# A nanobody interface on the helical face of a flagellar protein

The nanobody covered a helical surface of its target, a flagellar protein from the Calidifontibacillus/Schinkia group. This surface combined tyrosines and aliphatic side chains with several glutamines and charged residues. None of the binders was made or assayed, and all structures and binding effects are predictions.

Target sequence: MSVIQELYQITEALYREVQKQESKDNREEQIERINKLLEDRQNLLDMRLQPPFNEEENKLGQQMVQLNQVIDSQLQKIFADIKMDIKELKVKRAKSTLYSNPYESLSMDGMFFDKRN

Starting nanobody: EVQLLESGGGEVQPGGSLRLSCAASGFTDGDYIRSWYRQAPGKQREWVSHILDLGLTLYAESVKGRFTISRDNAKNTLYLQMSSLRAEDTAVYYCARRRNSGSIEPDVWGQGTLVTVKP

A model of the two together, with the target as the first chain:
């Protein structure tokens, strides 16, 4: 299986994961699965992708661009829901969130695919 | 036994429209992704469109904005609405399915329906 095919399978798995309607009790497990998938995808992206790509690889790339649009939108919703729930938690968790960099998690995966098309 | 049967092909003038249908038997769409492919004379089969199990529709760049994939789960039928047809769209059109996990290659193909766009 090529690196592009593996990227596609991980991207499709991310699409399904971010679409799940999890209860608050299961959301931590969902976030862990999302983070693992993002990490695995980043590891594949750090491998050297060599253009030009063949027709099959270009078609998978087109599909991934379209999947990423949905993934990015759903990740933003998940993060917004987390921010709302943190407002209901005690100050020490809100204080801990203050030192996080929220911009690193919002755009990473979509940017890599947009460069190819 | 799983079977896919396409219909709706025919001859059409440039700029015209056709709607293809793909009736499925032997499964429901819940665990499978259904697709349209096409093969022009002398060329390799190429992907046209997917509809994913959660309803997202994906299109090849060459057909985006002109073709619309849809499904009717009650009739177990996949559709491809084609509009603004061009000579380059002349091909045998196949519907196909694959599992929503595992291999990304289709495991069942229909027999195909011919679409001819006369210049």

Residues are numbered sequentially along each chain, not by an antibody scheme. At the start, the binder's CDR2 lay against target Y15, R16, Q19, Q63, Q66 and V70, while CDR3 reached Q5, Y8, Q9, E12, R16 and L60. Each step mutated the working design, meaning the best variant so far.

## CDR3 beside target Q9

In step 1, the predicted outcome of S to L at position 103 was a loss of binding. The serine had only grazed target Q9, and the leucine variant could not be placed reliably on the target. So slight a contact did not explain the loss.

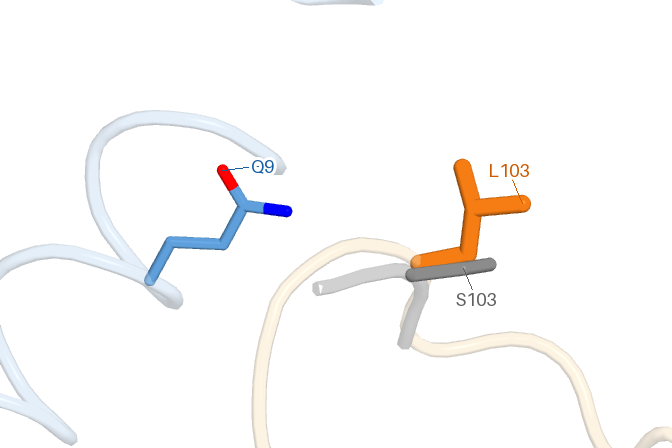
S to L at position 103 near target Q9, with the old side chain in gray, the new one in orange and target residues in blue. These views use one predicted model apiece and draw its polar contacts as dashes; some don't hold up in repeat predictions, and the text doesn't count them.

## CDR1 and the CDR2 contact with target Y15

Step 2 combined D to V at position 29, G to S at position 30 and L to Y at position 52, yielding a binder predicted to grip less firmly than the working design. Neither CDR1 residue had made a stable contact, whereas L52 had rested against target Y15. The variant had no dependable binding mode, and the loss could not be assigned to one mutation.

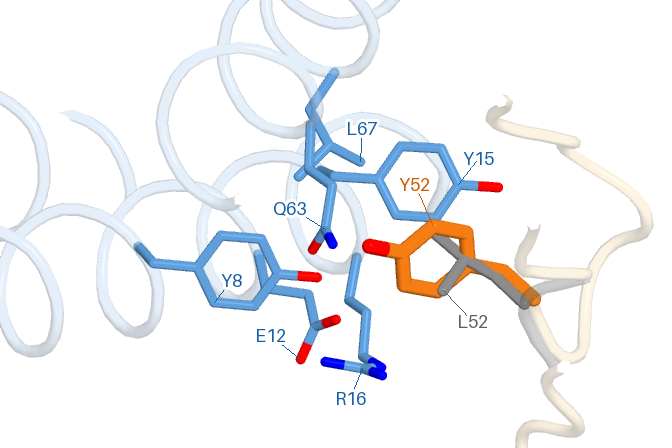
L to Y at position 52, overlaid on the earlier pose, with target Y8, E12, Y15 and L67.

Step 3 made L to Y at position 52 alone, and the net result was much poorer predicted binding. No convincing complex formed in the model. In this sequence background, the site beside target Y15 may not have accommodated a larger, more polar side chain.

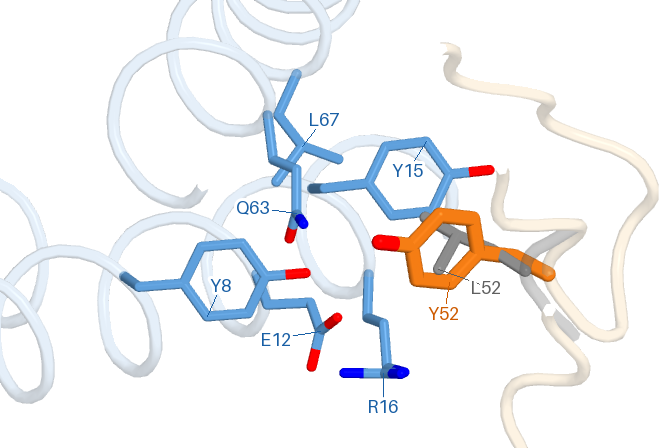
L to Y at position 52 alone, overlaid on the earlier pose, with target Y8, E12, Y15 and L67.

After L to F at position 52 in step 4, modelled binding deteriorated. The leucine's contact with target Y15 again gave way to an uncertain placement. Phenylalanine lacks the hydroxyl of tyrosine, so that group was probably not the only difficulty.

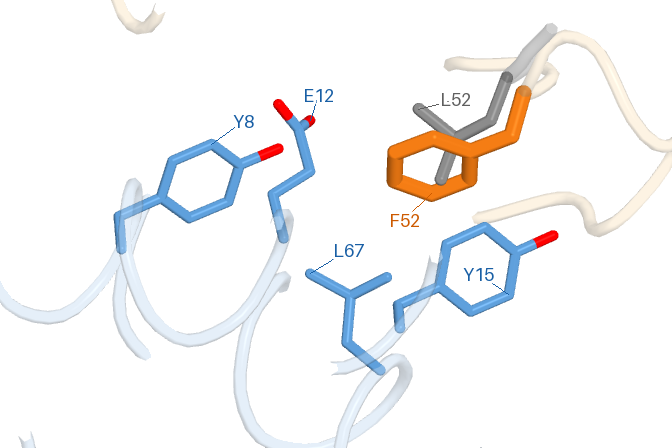
L to F at position 52, overlaid on the earlier pose, with target Y8, E12, Y15 and L67.

## Loop contacts around target E12 and R16

In step 5, N to W at position 100 led to a computed loss of binding. N100 had been linked to target R16 by a backbone hydrogen bond, and the variant's position was unresolved. The bulky indole may have disturbed the loop shape supporting that bond.

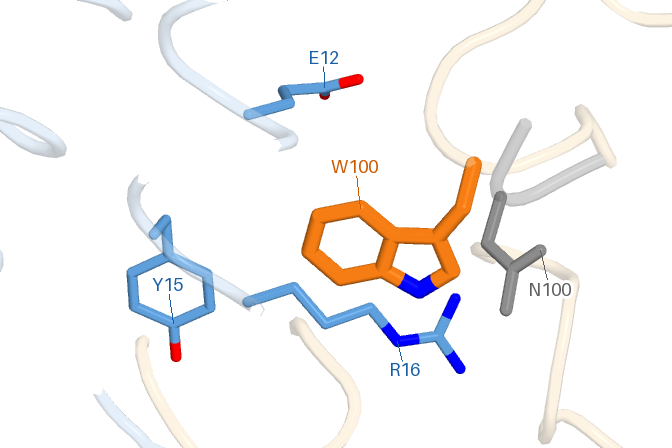
N to W at position 100, with target E12, Y15 and R16.

Step 6 introduced D to A at position 53, L to F at position 58 and I to P at position 104, giving a binder expected to hold far less firmly. D53 had formed a salt bridge with target R16, L58 had lain against Q63 and Q66, and I104 had contacted Q5, Y8, Q9 and L60. With all three sites altered and no reliable complex, their contributions could not be separated.

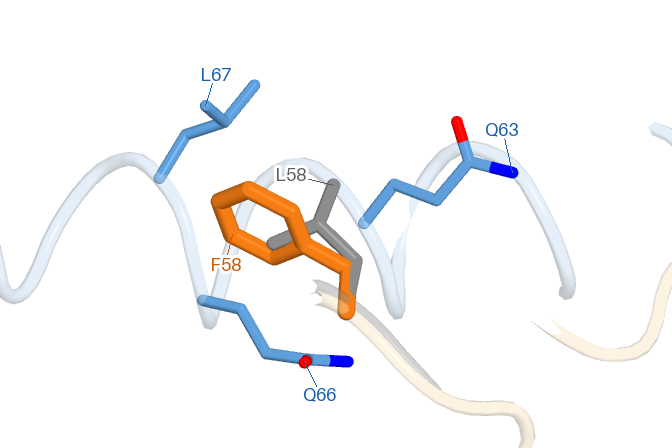
L to F at position 58, overlaid on the earlier pose, with target Q63, Q66 and L67.

For R to Y at position 98, in step 7, the prediction was much poorer binding. The arginine had made a hydrogen bond to target Y8 and a salt bridge with E12. Tyrosine has no positive charge to pair with E12, which may be why the variant found no well-defined position.

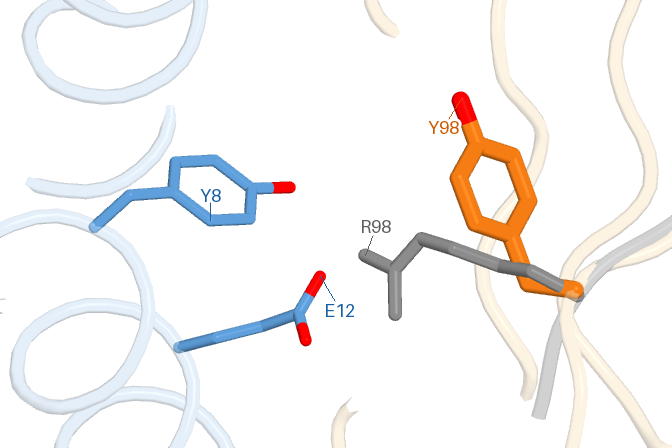
R to Y at position 98, overlaid on the earlier pose, with target Y8 and E12.

In step 8, after L to F at position 52, L to I at position 58 and I to P at position 104, predicted binding remained comparable. The nanobody, however, sat differently. Residue 52 moved from target Y15 to M1, Q5, Y8 and Q9, and residue 58 from Q63 and Q66 to Q5 and E56. P104 lost the isoleucine's contacts and only brushed target E6. The tie therefore said little about tolerance in the original orientation, and the mutations were not kept.

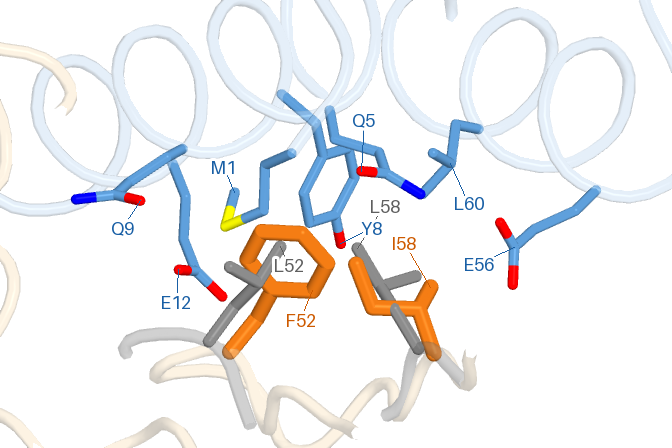
L to F at position 52 and L to I at position 58, with the old binder overlaid on the new pose near target M1, Q5, Y8, Q9 and E56.

The computed outcome of step 9, D to S at position 53, was a loss of binding. The variant could not be positioned with confidence. Serine is short and neutral, so removal of the salt bridge with target R16 was a plausible cause.

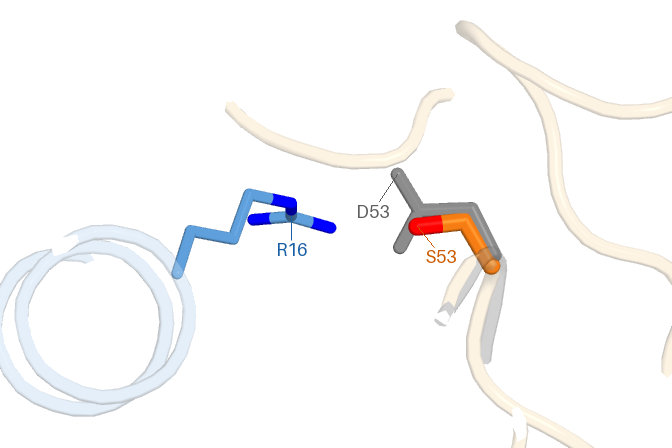
D to S at position 53, overlaid on the earlier pose, with target R16.

## CDR1 and the patch at target E12, Y15 and L67

Step 10 combined G to S at position 30, R to M at position 34 and L to Y at position 52, yielding a binder predicted to grip far more firmly. It became the working design. Where leucine had touched only target Y15, Y52 lay against E12, Y15 and L67 and formed hydrogen bonds to Y8 and E12. Binder N100 also gained packing against target R16.

Positions 30 and 34 made no stable target contact before or after. Because Y52 had been unfavorable both alone and with V29 and S30, M34 may have helped the binder accommodate the ring, although no variant isolated that effect.

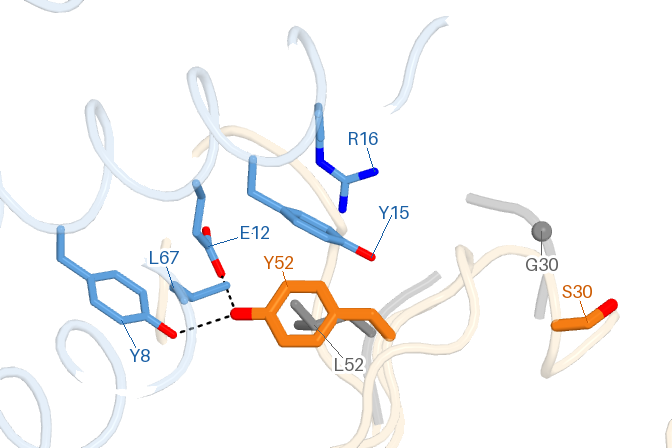
L to Y at position 52 and G to S at position 30, with target Y8, E12, Y15, R16 and L67.

## Hydrophobic and charged contacts of CDR3 and CDR2

Step 11 made I to P at position 104, and the net result was much poorer modelled binding. Isoleucine had packed against target Q5, Y8 and L60, whereas proline kept no consistent contact. The nanobody shifted, and its N100 lost the backbone hydrogen bond to target R16. Proline probably both removed hydrophobic surface and constrained the loop.

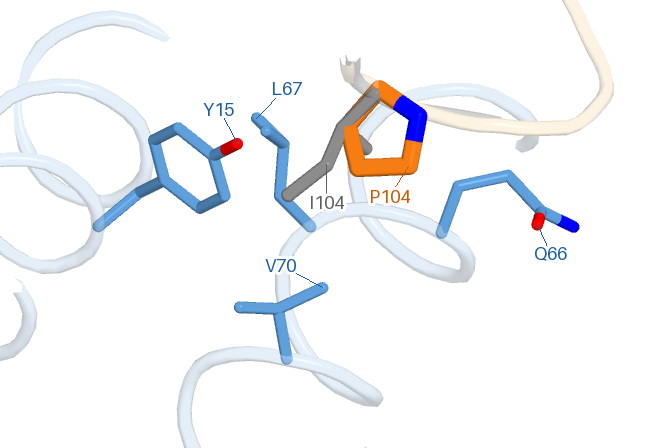
I to P at position 104, with the old binder overlaid on the new pose and target Y15, Q66, L67 and V70 drawn.

In step 12, after D to N at position 53, L to F at position 54 and R to K at position 98, predicted binding deteriorated sharply. No trustworthy complex emerged. The mutations removed the charge facing target R16, enlarged a residue lying on Y15, R16 and Q19, and replaced the guanidinium group that engaged Y8 and E12. Any of these seemingly conservative changes could have contributed.

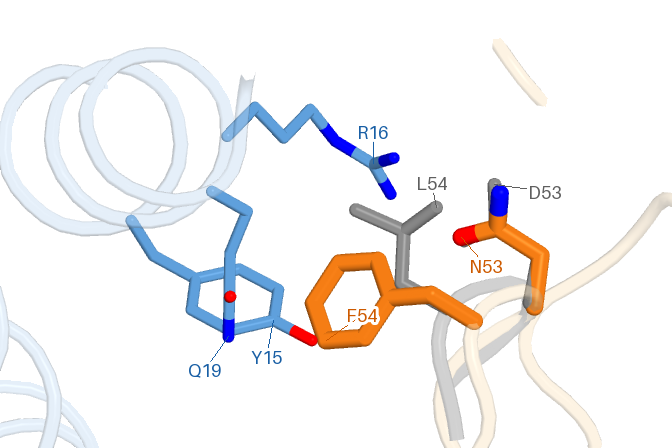
L to F at position 54 and D to N at position 53, overlaid on the earlier pose, with target Y15, R16 and Q19.

## CDR2 along target Q63, Q66 and L67

In step 13, the predicted outcome of Y to F at position 52 was a gain in binding, and the mutation was carried forward. The ring stayed against target E12, Y15 and L67 but gave up both hydrogen bonds. Binder E46 gained a salt bridge with target K59 and binder L58 reached L67, while binder L54 and N100 stopped packing against R16. The ring thus appeared to matter more than the hydroxyl, whose bonds may not have repaid the cost of shedding water.

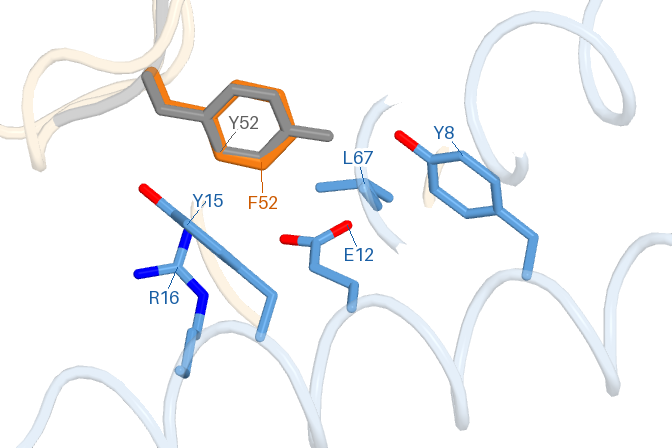
Y to F at position 52, with target Y8, E12, Y15, R16 and L67.

Step 14, L to Y at position 58, yielded a binder expected to grip far less firmly than the working design. Leucine had fitted against target Q63, Q66 and L67, and the variant had no settled placement. A rigid phenol ring may have been too large for this stretch of helix.

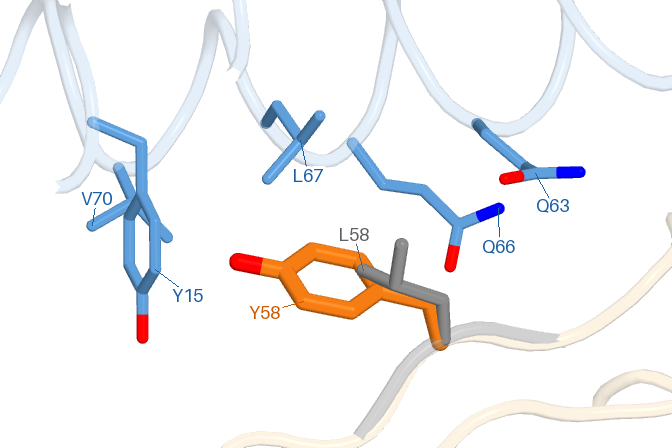
L to Y at position 58, overlaid on the earlier pose, with target Q63, Q66, L67 and V70.

For step 15, with D to P at position 53, L to G at position 54 and L to I at position 58, the prediction was much poorer binding. The mutations removed the side chains that met target R16, Y15 and Q19 and reshaped the one on Q63, Q66 and L67. Adjacent proline and glycine might also have distorted CDR2, but there was no reliable structure to distinguish these effects.

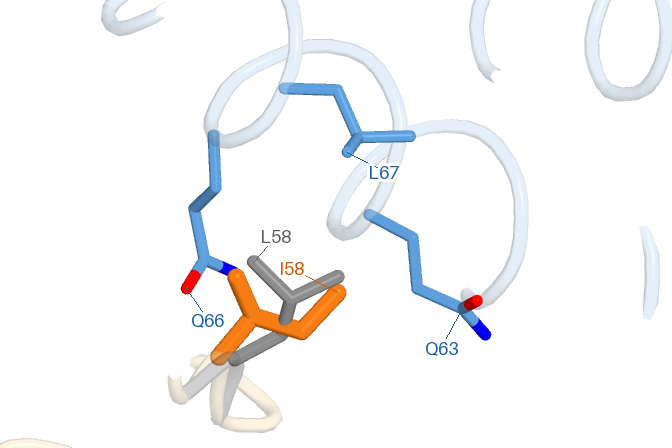
L to I at position 58, overlaid on the earlier pose, with target Q63, Q66 and L67.

In step 16, after M to R at position 34, L to F at position 58 and I to P at position 104, computed binding deteriorated greatly. M34 had made no lasting target contact, whereas L58 had covered target Q63, Q66 and L67, and I104 had covered Q5, Y8, Q9 and L60. The variant's orientation was uncertain. Proline alone had been costly in step 11, but the other mutations may have added to the loss.

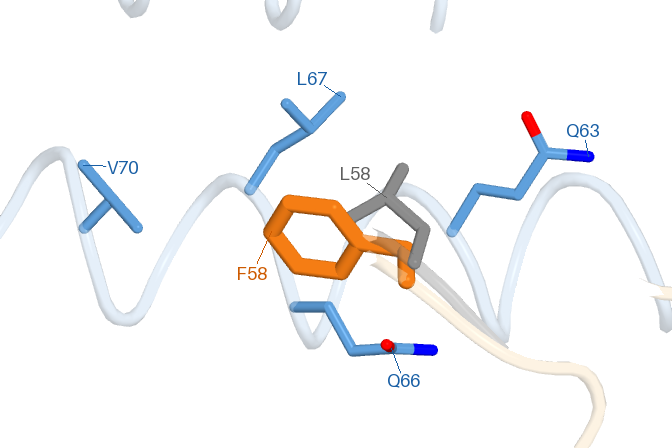
L to F at position 58, overlaid on the earlier pose, with target Q63, Q66, L67 and V70.

In step 17, T to Q at position 57 brought a large predicted loss of binding. Threonine had only skimmed target Q66, and the variant could not be placed securely. The contacts did not account for an effect of this size.

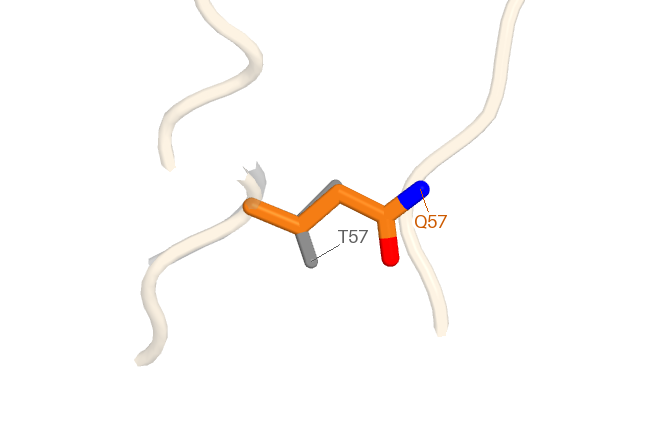
T to Q at position 57, overlaid on the earlier pose, with no target residue close enough to be drawn.

## The interface as a whole

The best design came from step 13 and was predicted to bind far better than the start. It carried G to S at position 30, R to M at position 34 and L to F at position 52.

Final nanobody: EVQLLESGGGEVQPGGSLRLSCAASGFTDSDYIMSWYRQAPGKQREWVSHIFDLGLTLYAESVKGRFTISRDNAKNTLYLQMSSLRAEDTAVYYCARRRNSGSIEPDVWGQGTLVTVKP

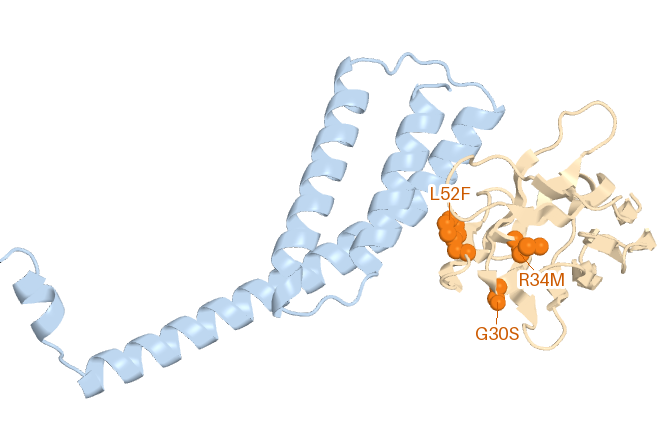
The final complex, with the target in pale blue, the binder in pale orange and side chains that differ from the start as orange spheres.

The predictions favored a binder with hydrophobic contacts flanked by paired charges. Binder F52 lay on target E12, Y15 and L67, supported by L54 on Y15 and Q19, L56 on Y15 and V70, and L58 on Q63, Q66 and L67. Binder I104 covered target Q5, Y8, Q9 and L60. An acidic residue at position 53 suited target R16, and arginine at position 98 suited E12. Framework E46 and W47 also met target K59, although neither was varied.

At position 52, the predictions favored phenylalanine over tyrosine, and a ring helped only in designs that also carried S30 and M34. They argued against removing the charge at position 53 or 98, placing tyrosine at 58, or using proline at 104 in this orientation. They also favored keeping the compact T57, N100 and S103, since the larger replacement tried at each lowered predicted binding.